Substitutions in a minibinder directed at TolB

The target, bacterial TolB protein: MIDTSPRWNPKTGKQLAFISDRTGSPQVYIMDDDGTNVQRVLNEGGQADSPAWSPDGQFIAYTWRPAGASSSDVYIMDIATKQILQLTRGNGSNEAPAWAPDSRHITFQSNRTGRWEVWIMNIDGSSEIQVSKGGGRSPSWSK

The starting binder, 65 residues long: NMTEEERKEILEEIEKFVKENEGKLTKKEKRAFKAARNFVESSDDKEDVEEFFRILKRSFYKRNQ

A model of the two together, with the target as the first chain:
């Protein structure tokens, strides 16, 4: 079940991210606190979920599965430029990003080993390292 | 497009919900409902505004289960 609960930009308190499926599939939206600048993070098909603001407020991470695809990957959007960067590329499904407090590392869940494990990577997608063992899902950094 | 009567109705519904749940709302929830009132004023799409209000209510009810 997708958690549609809204999440405030933790640095600014001026932007809100939320999930709506009113257009037929779950999508991530951002709106300013004054009710303006409502936009979908990604204007492509498929479904997006699990939005997570970086603690420094500069990025939002999310999961996206393209239309017709069998797996998801982790993406980030730079809030100032709206530029999107794909951080993971295949090797199973990669989902549910969460930020380390330093805004420089991201945890995510991946089934690339044949079961769901927690991984960590740099914000440019490099240095992916498995951090959980035994097929359990670990708590996010925000625990 | 949303009429002024429709805006007033939706605003009243939001204000009623906030007042009835005032002691149960977190600071973040109060800010989100304020954003919803602002969205009623800035948007011409009734369905978008009502959907956002439903999302906020759903989140509130889920937290209070």
């Amino acid at each position: 079940m997708i958690d549609t609960s809204p999440r405030w930009n933790p640095k600014t308190g001026k932007q809100l991210a939320f999930i709506s499926d009113r257009t037929g599939s779950p999508q991530v939206y951002i709106m300013d606190d004054d009710g303006t600048n409502v936009q979908r993070v990604l204007n492509e098909g498929g479904q997006a979920d699990s939005p997570a603001w970086s603690p420094d407020g500069q990025f939002i991470a999310y999961t996206w599965r393209p239309a017709g695809a069998s797996s998801s990957d982790v993406y980030i959007m730079d809030i100032a430029t709206k530029q999107i960067l794909q951080l993971t590329r295949g090797n199973g499904s990669n989902e549910a990003p969460a930020w380390a407090p330093d805004s420089r590392h991201i945890t995510f869940q991946s089934n690339r080993t044949g079961r769901w494990e927690v991984w960590i990577m740099n914000i440019d997608g490099s240095s992916e390292i498995q951090v959980s063992k035994g097929g359990g899902r670990s708590p996010s950094w925000s625990k | 497009n949303m009429t002024e009567e429709e805006r007033k109705e939706i605003l009243e519904e939001i204000e009623k919900f906030v007042k009835e749940n005032e002691g149960k709302l977190t600071k973040k929830e109060k800010r989100a409902f304020k954003a919803a009132r602002n969205f009623v004023e800035s948007s011409d799409d009734k369905e978008d505004v009502e959907e956002f209000f439903r999302i906020l209510k759903r989140s509130f009810y889920k937290r209070n289960q």

The site on TolB combined strands and loops. The strands offered hydrophobic Leu16, Phe18 and Met31 along with Ser20, while the loops supplied Pro6, Trp8, Arg22 and the stretch from Asp33 to Val38. The binder met this surface mainly with its second and third helices. All structures and outcomes described here were predicted by computation, and none was measured experimentally.

Each variant was made from the running best, initially the starting binder, and compared with it. Substitutions always refer to the binder and were carried forward only where stated.

1. Leu56→Phe enlarged a helix 3 residue that rested against TolB Pro6. The variant was predicted to bind far more loosely than the running best. It could not be placed on the target with confidence, perhaps because the rigid ring did not fit the space that leucine had filled.

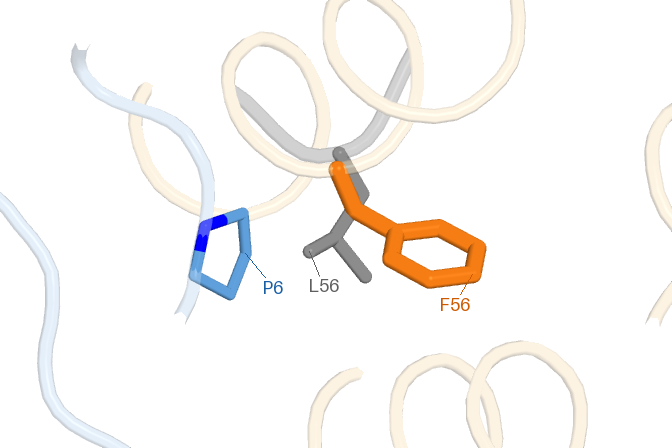
Leu56→Phe is shown beside TolB Pro6, with the old side chain gray, the new one orange and target residues blue. Throughout, dashed lines are the polar contacts of just the one model drawn; the text follows the consensus of the predictions, so the two can differ.

2. Asn38→Lys replaced a helix 2 residue that hydrogen-bonded to the backbone of TolB Asp33 and touched Asp34. For predicted binding, the substitution was about neutral. Lysine still touched Asp34, but the hydrogen bond disappeared, as did the contact between binder Ala35 and TolB Asp33. A positive charge near this acidic loop may have offset those losses.

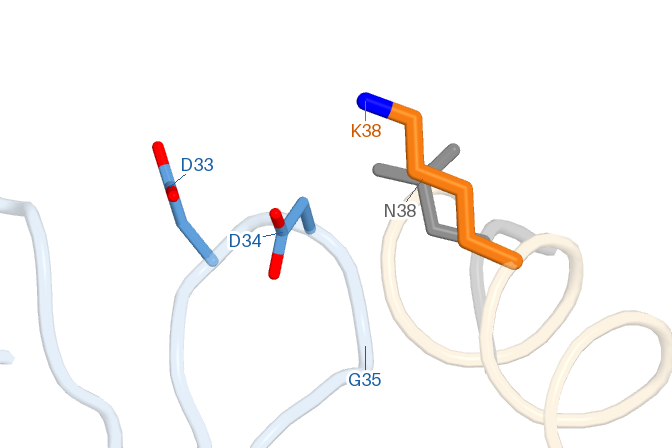
Asn38→Lys is shown with TolB Asp33, Asp34 and Gly35.

3. Asn38→Tyr altered the same hydrogen-bonding residue, while Lys62→Tyr changed a helix 3 residue that only grazed TolB Asp3. Swapped into the running best, the pair severely impaired modelled binding. No reliable complex emerged. A bulky ring may have suited the acidic loop poorly, although the two effects could not be separated.

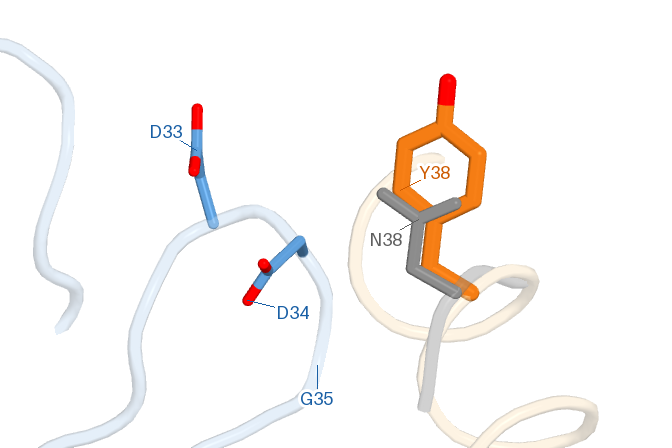
Asn38→Tyr is shown with TolB Asp33, Asp34 and Gly35.

4. Ala32→Met and Ala35→Leu enlarged two helix 2 residues. The first had scarcely reached TolB Trp8 and Leu16, and the second had touched Asp33. With both in the binder, predicted affinity rose, and the variant became the running best. Met32 lay against TolB Pro6, Trp8 and Leu16, and Leu35 against TolB Trp8, Leu16, Met31 and Asp33. Together they probably buried enough hydrophobic surface to outweigh the loss of binder Ser59's hydrogen bond and packing with TolB Ser5.

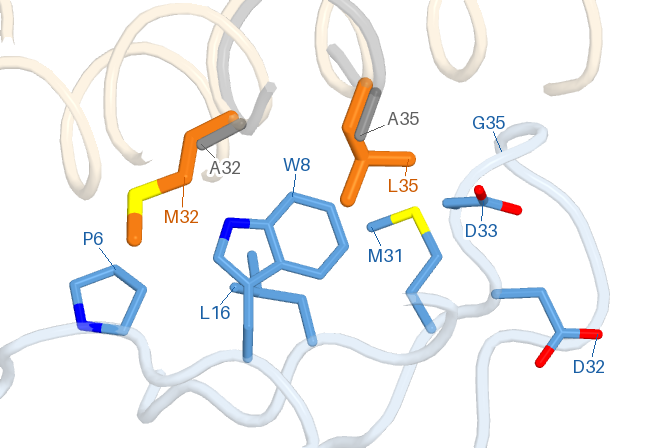
Ala32→Met and Ala35→Leu are shown among TolB residues including Pro6, Trp8, Leu16, Met31 and Asp33.

5. Glu47→Gln and Arg58→Tyr removed two charges from helix 3, where Glu47 formed a salt bridge with TolB Arg22 and Arg58 brushed TolB Thr4. The complex was predicted to form far less readily. Its geometry was uncertain. Glutamine cannot make a salt bridge, which may have mattered, but the tyrosine could also have been responsible.

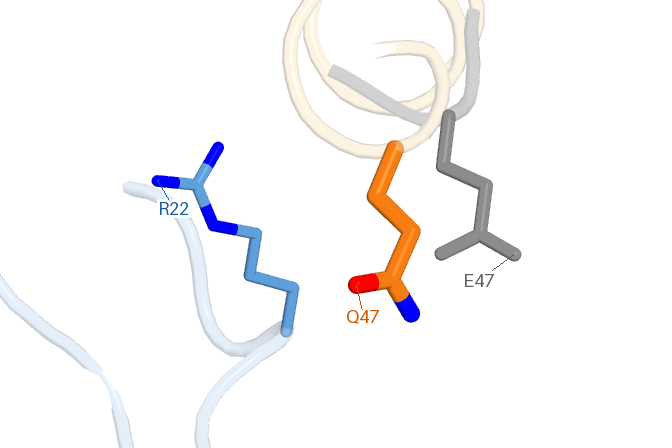
Glu47→Gln is shown beside TolB Arg22.

6. Arg31→Tyr replaced a helix 2 residue that lay against TolB Trp8 and hydrogen-bonded to the Gly13 backbone, while Glu47→Asp shortened a partner of TolB Arg22. The computed verdict was a large loss. No dependable arrangement was found, possibly because neither replacement could reach its partners as the longer original had.

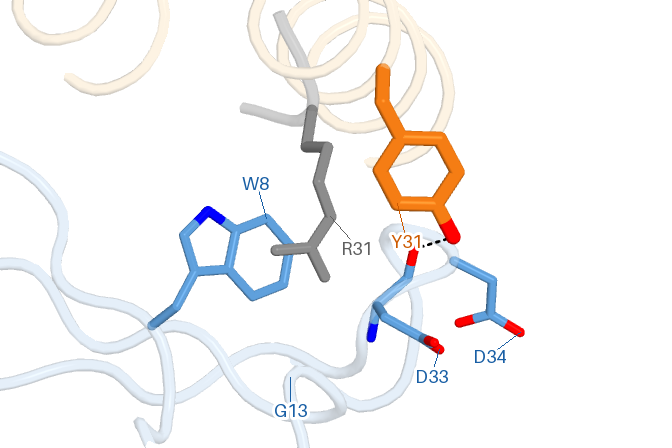
Arg31→Tyr is shown with TolB Trp8, Gly13, Asp33 and Asp34.

7. Arg31→Gln and Met32→Phe changed two neighbours of TolB Trp8, the first also bonded to TolB Gly13 and the second touching Pro6 and Leu16. Binding was expected to be much looser than for the running best. The binder's placement was unresolved. Phenylalanine may have crowded a space that flexible methionine could adapt to, though the glutamine was not tested separately.

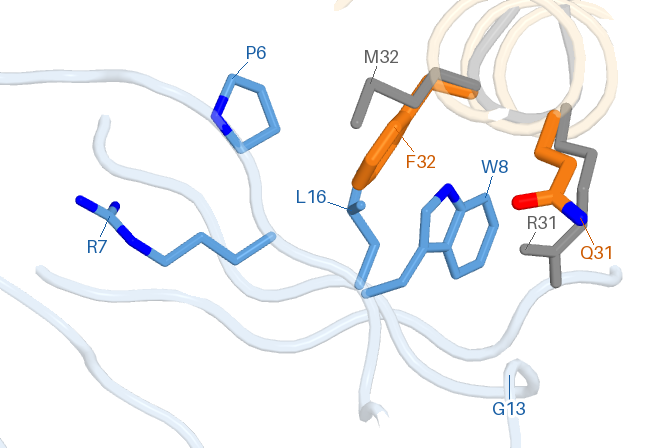
Met32→Phe and Arg31→Gln are laid onto the earlier design's pose, near TolB Pro6, Trp8, Gly13 and Leu16.

8. Glu20→Lys reversed a helix 1 charge that had no steady target contact, and Met32→Ser shrank the residue touching TolB Pro6, Trp8 and Leu16. For predicted binding, the pair was beneficial, and both were carried forward. Ser32 hydrogen-bonded to TolB Trp8, while Lys20 made no lasting contact. Binder Lys28 and Arg31 lost their hydrogen bonds to TolB Trp8 and Gly13, respectively. A small polar partner may have suited the tryptophan, but the altered charge could also have contributed.

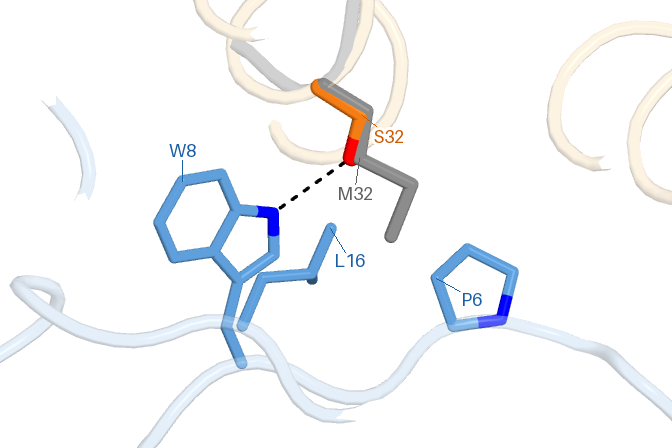
Met32→Ser is shown with TolB Pro6, Trp8 and Leu16.

9. Phe52→Glu replaced the helix 3 ring that sat on TolB Leu16, Phe18 and Met31. Introduced into the running best, it greatly impaired predicted binding. No credible complex remained, probably because burying a carboxylate against hydrophobic side chains strips away its water without supplying a polar partner.

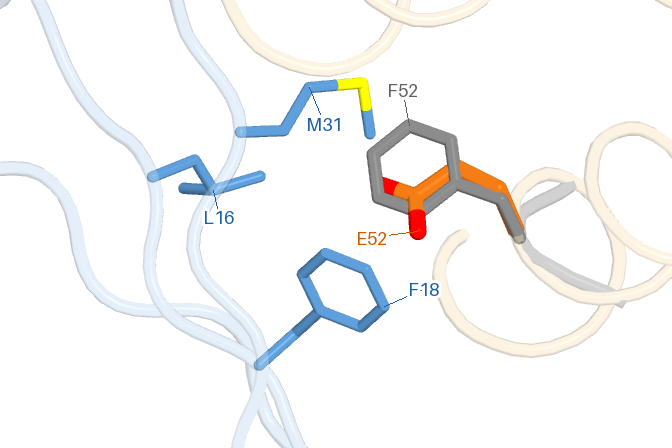
Phe52→Glu is laid onto the earlier design's pose, with TolB Leu16, Phe18 and Met31.

10. Leu56→Ala trimmed the side chain that met TolB Pro6. With alanine in place, computed affinity fell sharply. The binder had no well-defined position on the target. Since phenylalanine had also fared badly, this spot appeared to need a side chain close to leucine in size and shape.

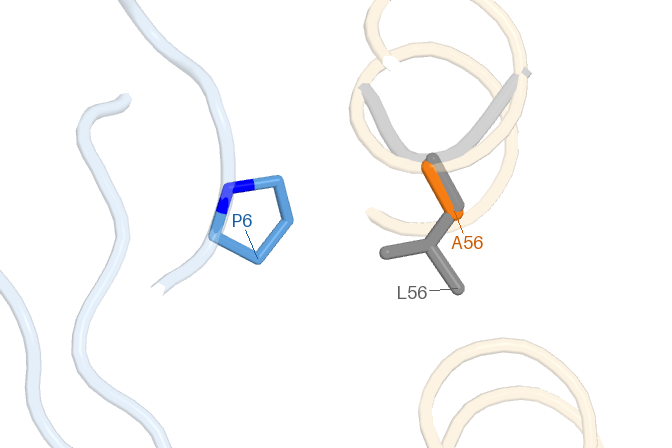
Leu56→Ala is shown beside TolB Pro6.

11. Glu47→Leu replaced a salt-bridge partner of TolB Arg22, and Phe52→Tyr added a hydroxyl to the ring on TolB Leu16, Phe18 and Met31. The modelled complex formed far less readily. Its contacts could not be assigned reliably, but a lost charge pair and a buried hydroxyl were both plausible costs.

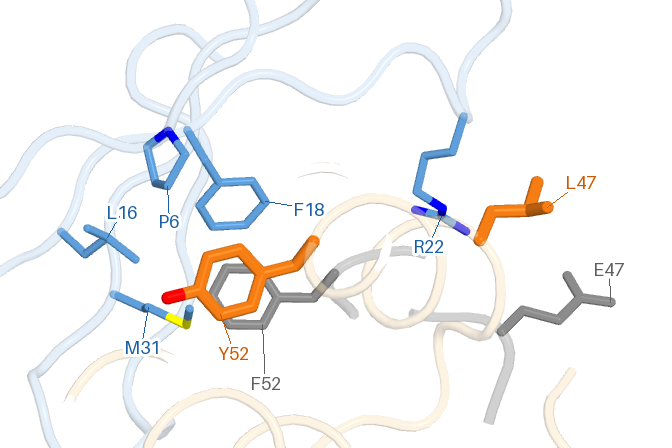
Phe52→Tyr and Glu47→Leu are shown with TolB Pro6, Leu16, Phe18, Arg22 and Met31.

12. Leu35→Phe put a ring where leucine contacted TolB Trp8, Leu16, Met31 and Asp33. The predicted verdict was a heavy loss. No trustworthy pose resulted, which suggested that hydrophobicity alone was insufficient and that the broad, flat ring fitted this space poorly.

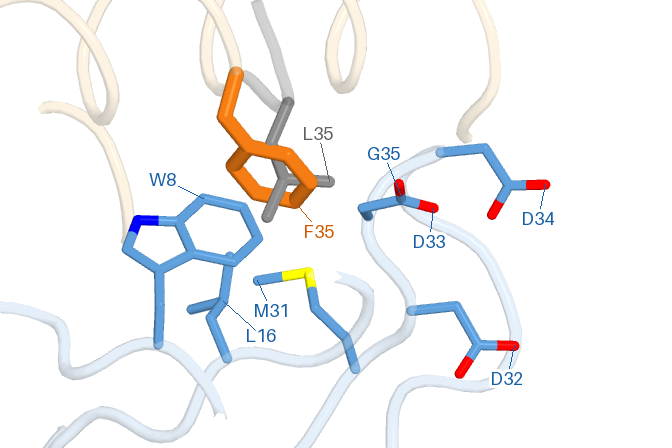
Leu35→Phe is shown among TolB residues including Trp8, Leu16, Met31 and Asp33.

13. Val40→Thr changed a helix 2 residue without a persistent target contact, and Glu47→Asp shortened the acid paired with TolB Arg22. The variant was predicted to bind more loosely than the running best. Neither new residue held a steady contact with TolB. Aspartate was probably too short to reach Arg22 from here, although threonine may also have unsettled the binder's own packing.

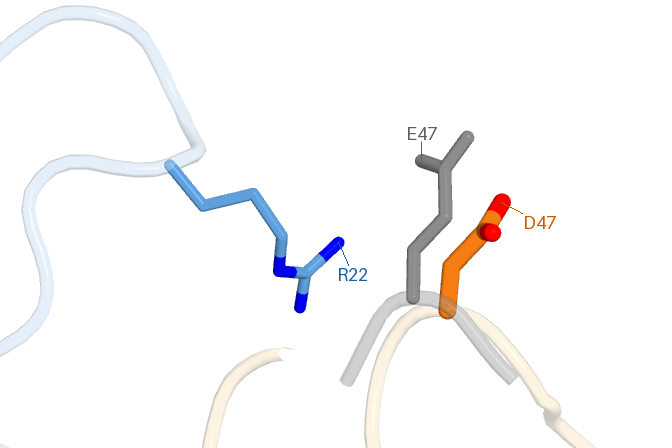
Glu47→Asp is shown beside TolB Arg22.

14. Ser32→Leu replaced the hydrogen-bond partner of TolB Trp8. Alongside it, Glu51→Asp shortened a helix 3 acid that hydrogen-bonded to TolB Ser20, touched Arg22 and lay near the like charge of Asp21. For modelled binding, the pair was roughly neutral. Leu32 contacted TolB Trp8 and Leu16, while Asp51 kept the Ser20 and Arg22 contacts without the close approach to Asp21. Binder Arg31 regained its bond to TolB Gly13 and formed a salt bridge with Asp33, but binder Asn38 lost its bond to Asp33, and Leu56 left TolB Pro6. Gains and losses apparently cancelled.

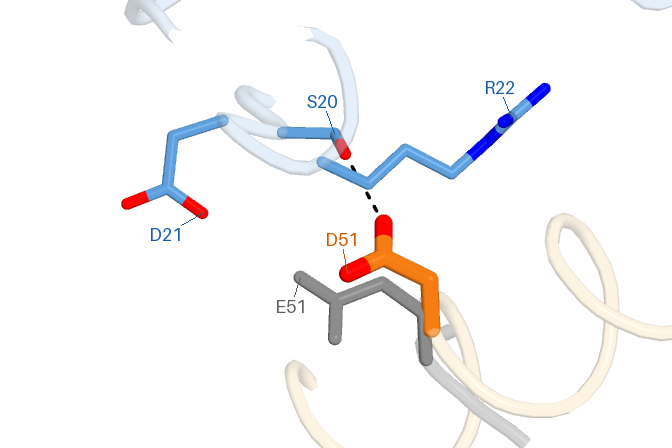
Glu51→Asp is shown with TolB Ser20, Asp21 and Arg22.

15. Arg31→Lys and Phe52→Tyr were conservative substitutions, the first at a contact with TolB Trp8 and the second over Leu16, Phe18 and Met31. Swapped into the running best, they strongly impaired computed binding. Yet both residues kept their packing, and binder Lys31 and Ser59 gained hydrogen bonds to TolB Gly13 and Ser5, respectively. The contacts did not explain the result. A cost for burying the tyrosine hydroxyl would fit variants 9 and 11, but was not isolated.

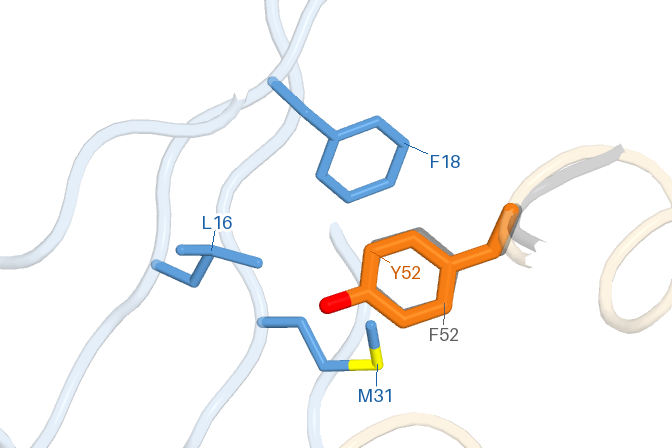
Phe52→Tyr is shown with TolB Leu16, Phe18 and Met31.

16. Arg31→Met changed the same neighbour of TolB Trp8, and Phe39→Val shrank a helix 2 residue lying on TolB Met31 and Val38. With both in the binder, predicted affinity fell steeply. No convincing complex was obtained. Valine may have left a gap and is also a poor helix former, though losing the arginine could have contributed.

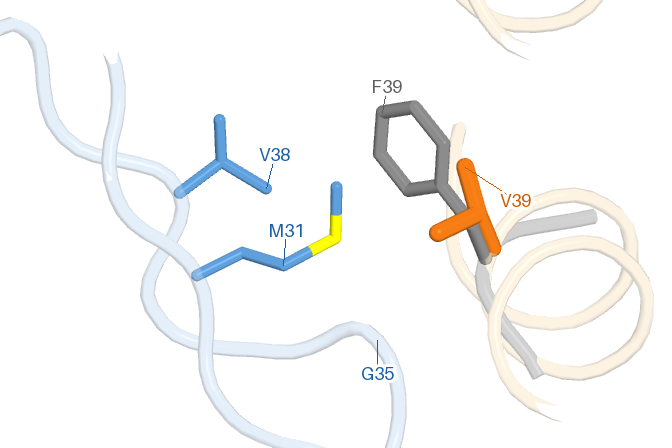
Phe39→Val is shown with TolB Met31, Gly35 and Val38.

17. Glu51→Asp alone shortened the acid that contacted TolB Ser20 and Arg22 and lay close to Asp21. The complex was predicted to form more readily, and this variant became the running best. Asp51 kept both contacts, added a salt bridge with Arg22 and no longer crowded Asp21. The shorter chain probably positioned the charge better. By comparison, Ser32→Leu appeared to have cancelled this benefit in variant 14.

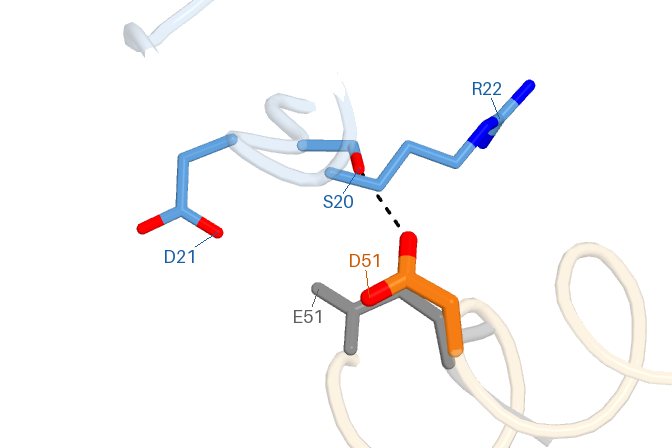
Glu51→Asp is shown beside TolB Ser20, Asp21 and Arg22.

18. Ser32→Ala removed the hydroxyl bonded to TolB Trp8, and Leu35→Arg introduced a charge where leucine met TolB Trp8, Leu16, Met31 and Asp33. The computed verdict was a large loss. The binder could not be positioned reliably. Despite the nearby aspartate, the mostly hydrophobic surroundings probably disfavored arginine, and the missing hydroxyl may have added to the cost.

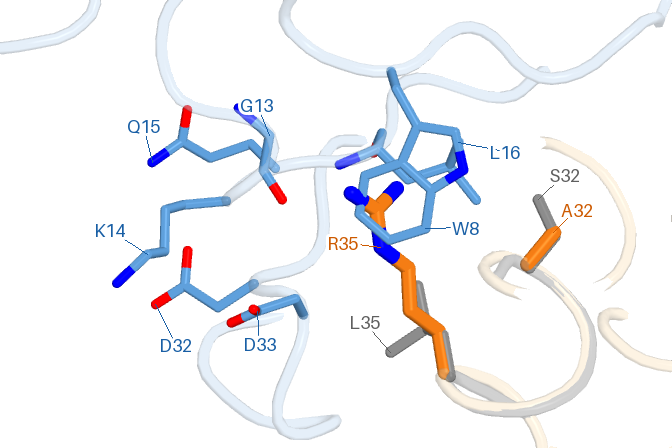
Leu35→Arg and Ser32→Ala are laid onto the earlier design's pose, near TolB residues including Trp8, Leu16 and Asp33.

19. Leu35→Lys replaced the same leucine, and Ser42→Met replaced a helix 2 residue hydrogen-bonded to the backbone of TolB Gly35. Binding was expected to be far looser than for the running best. No clear binding mode emerged. A buried charge at binder position 35 was again a possible cause, as was the loss of the serine's hydrogen bond.

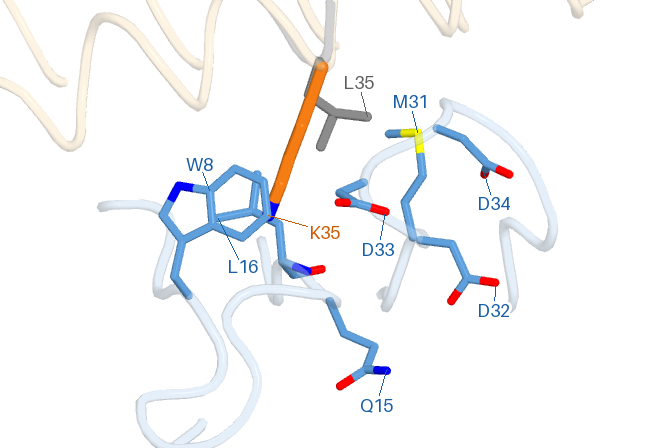
Leu35→Lys is laid onto the earlier design's pose, near TolB residues including Trp8, Leu16, Met31 and Asp33.

The overall best was variant 17, which differed from the start by Glu20→Lys, Ala32→Ser, Ala35→Leu and Glu51→Asp. It was predicted to bind far better than the starting binder, and its interface was modelled with confidence.

Its sequence: NMTEEERKEILEEIEKFVKKNEGKLTKKEKRSFKLARNFVESSDDKEDVEDFFRILKRSFYKRNQ

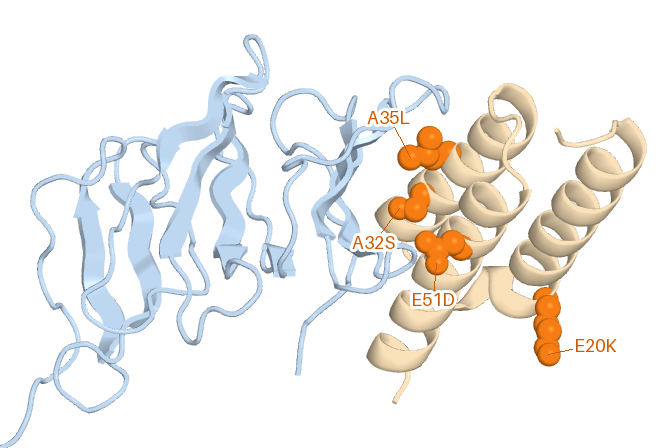
The whole final complex is shown with TolB pale blue, the binder pale orange and the side chains that differ from the start as orange spheres.

The predictions favored a closely fitted hydrophobic center. Binder Leu35 and Phe52 together covered TolB Trp8, Leu16, Phe18 and Met31, and binder Leu56 met TolB Pro6. Beside them, binder Phe39 lay on TolB Met31 and Val38, and Ile55, which was never varied, lay on TolB Phe18 and Ser20.

Around that center, they favored short polar side chains: serine at binder position 32 for TolB Trp8, and aspartate at 51 for TolB Ser20 and Arg22, supported by binder Asp48. Binder Asn38 and Ser42 bonded to the target backbone at Asp33 and Gly35, although lysine was tolerated at 38.

Single substitutions argued against phenylalanine at binder positions 35 and 56, alanine at 56 and an acid at 52. Paired substitutions argued less directly against a positive charge at 35, tyrosine at 52, a smaller residue at 39 and replacement of Arg31 or Glu47. Against this surface, the predictions favored matched shape and well-placed charge over added bulk.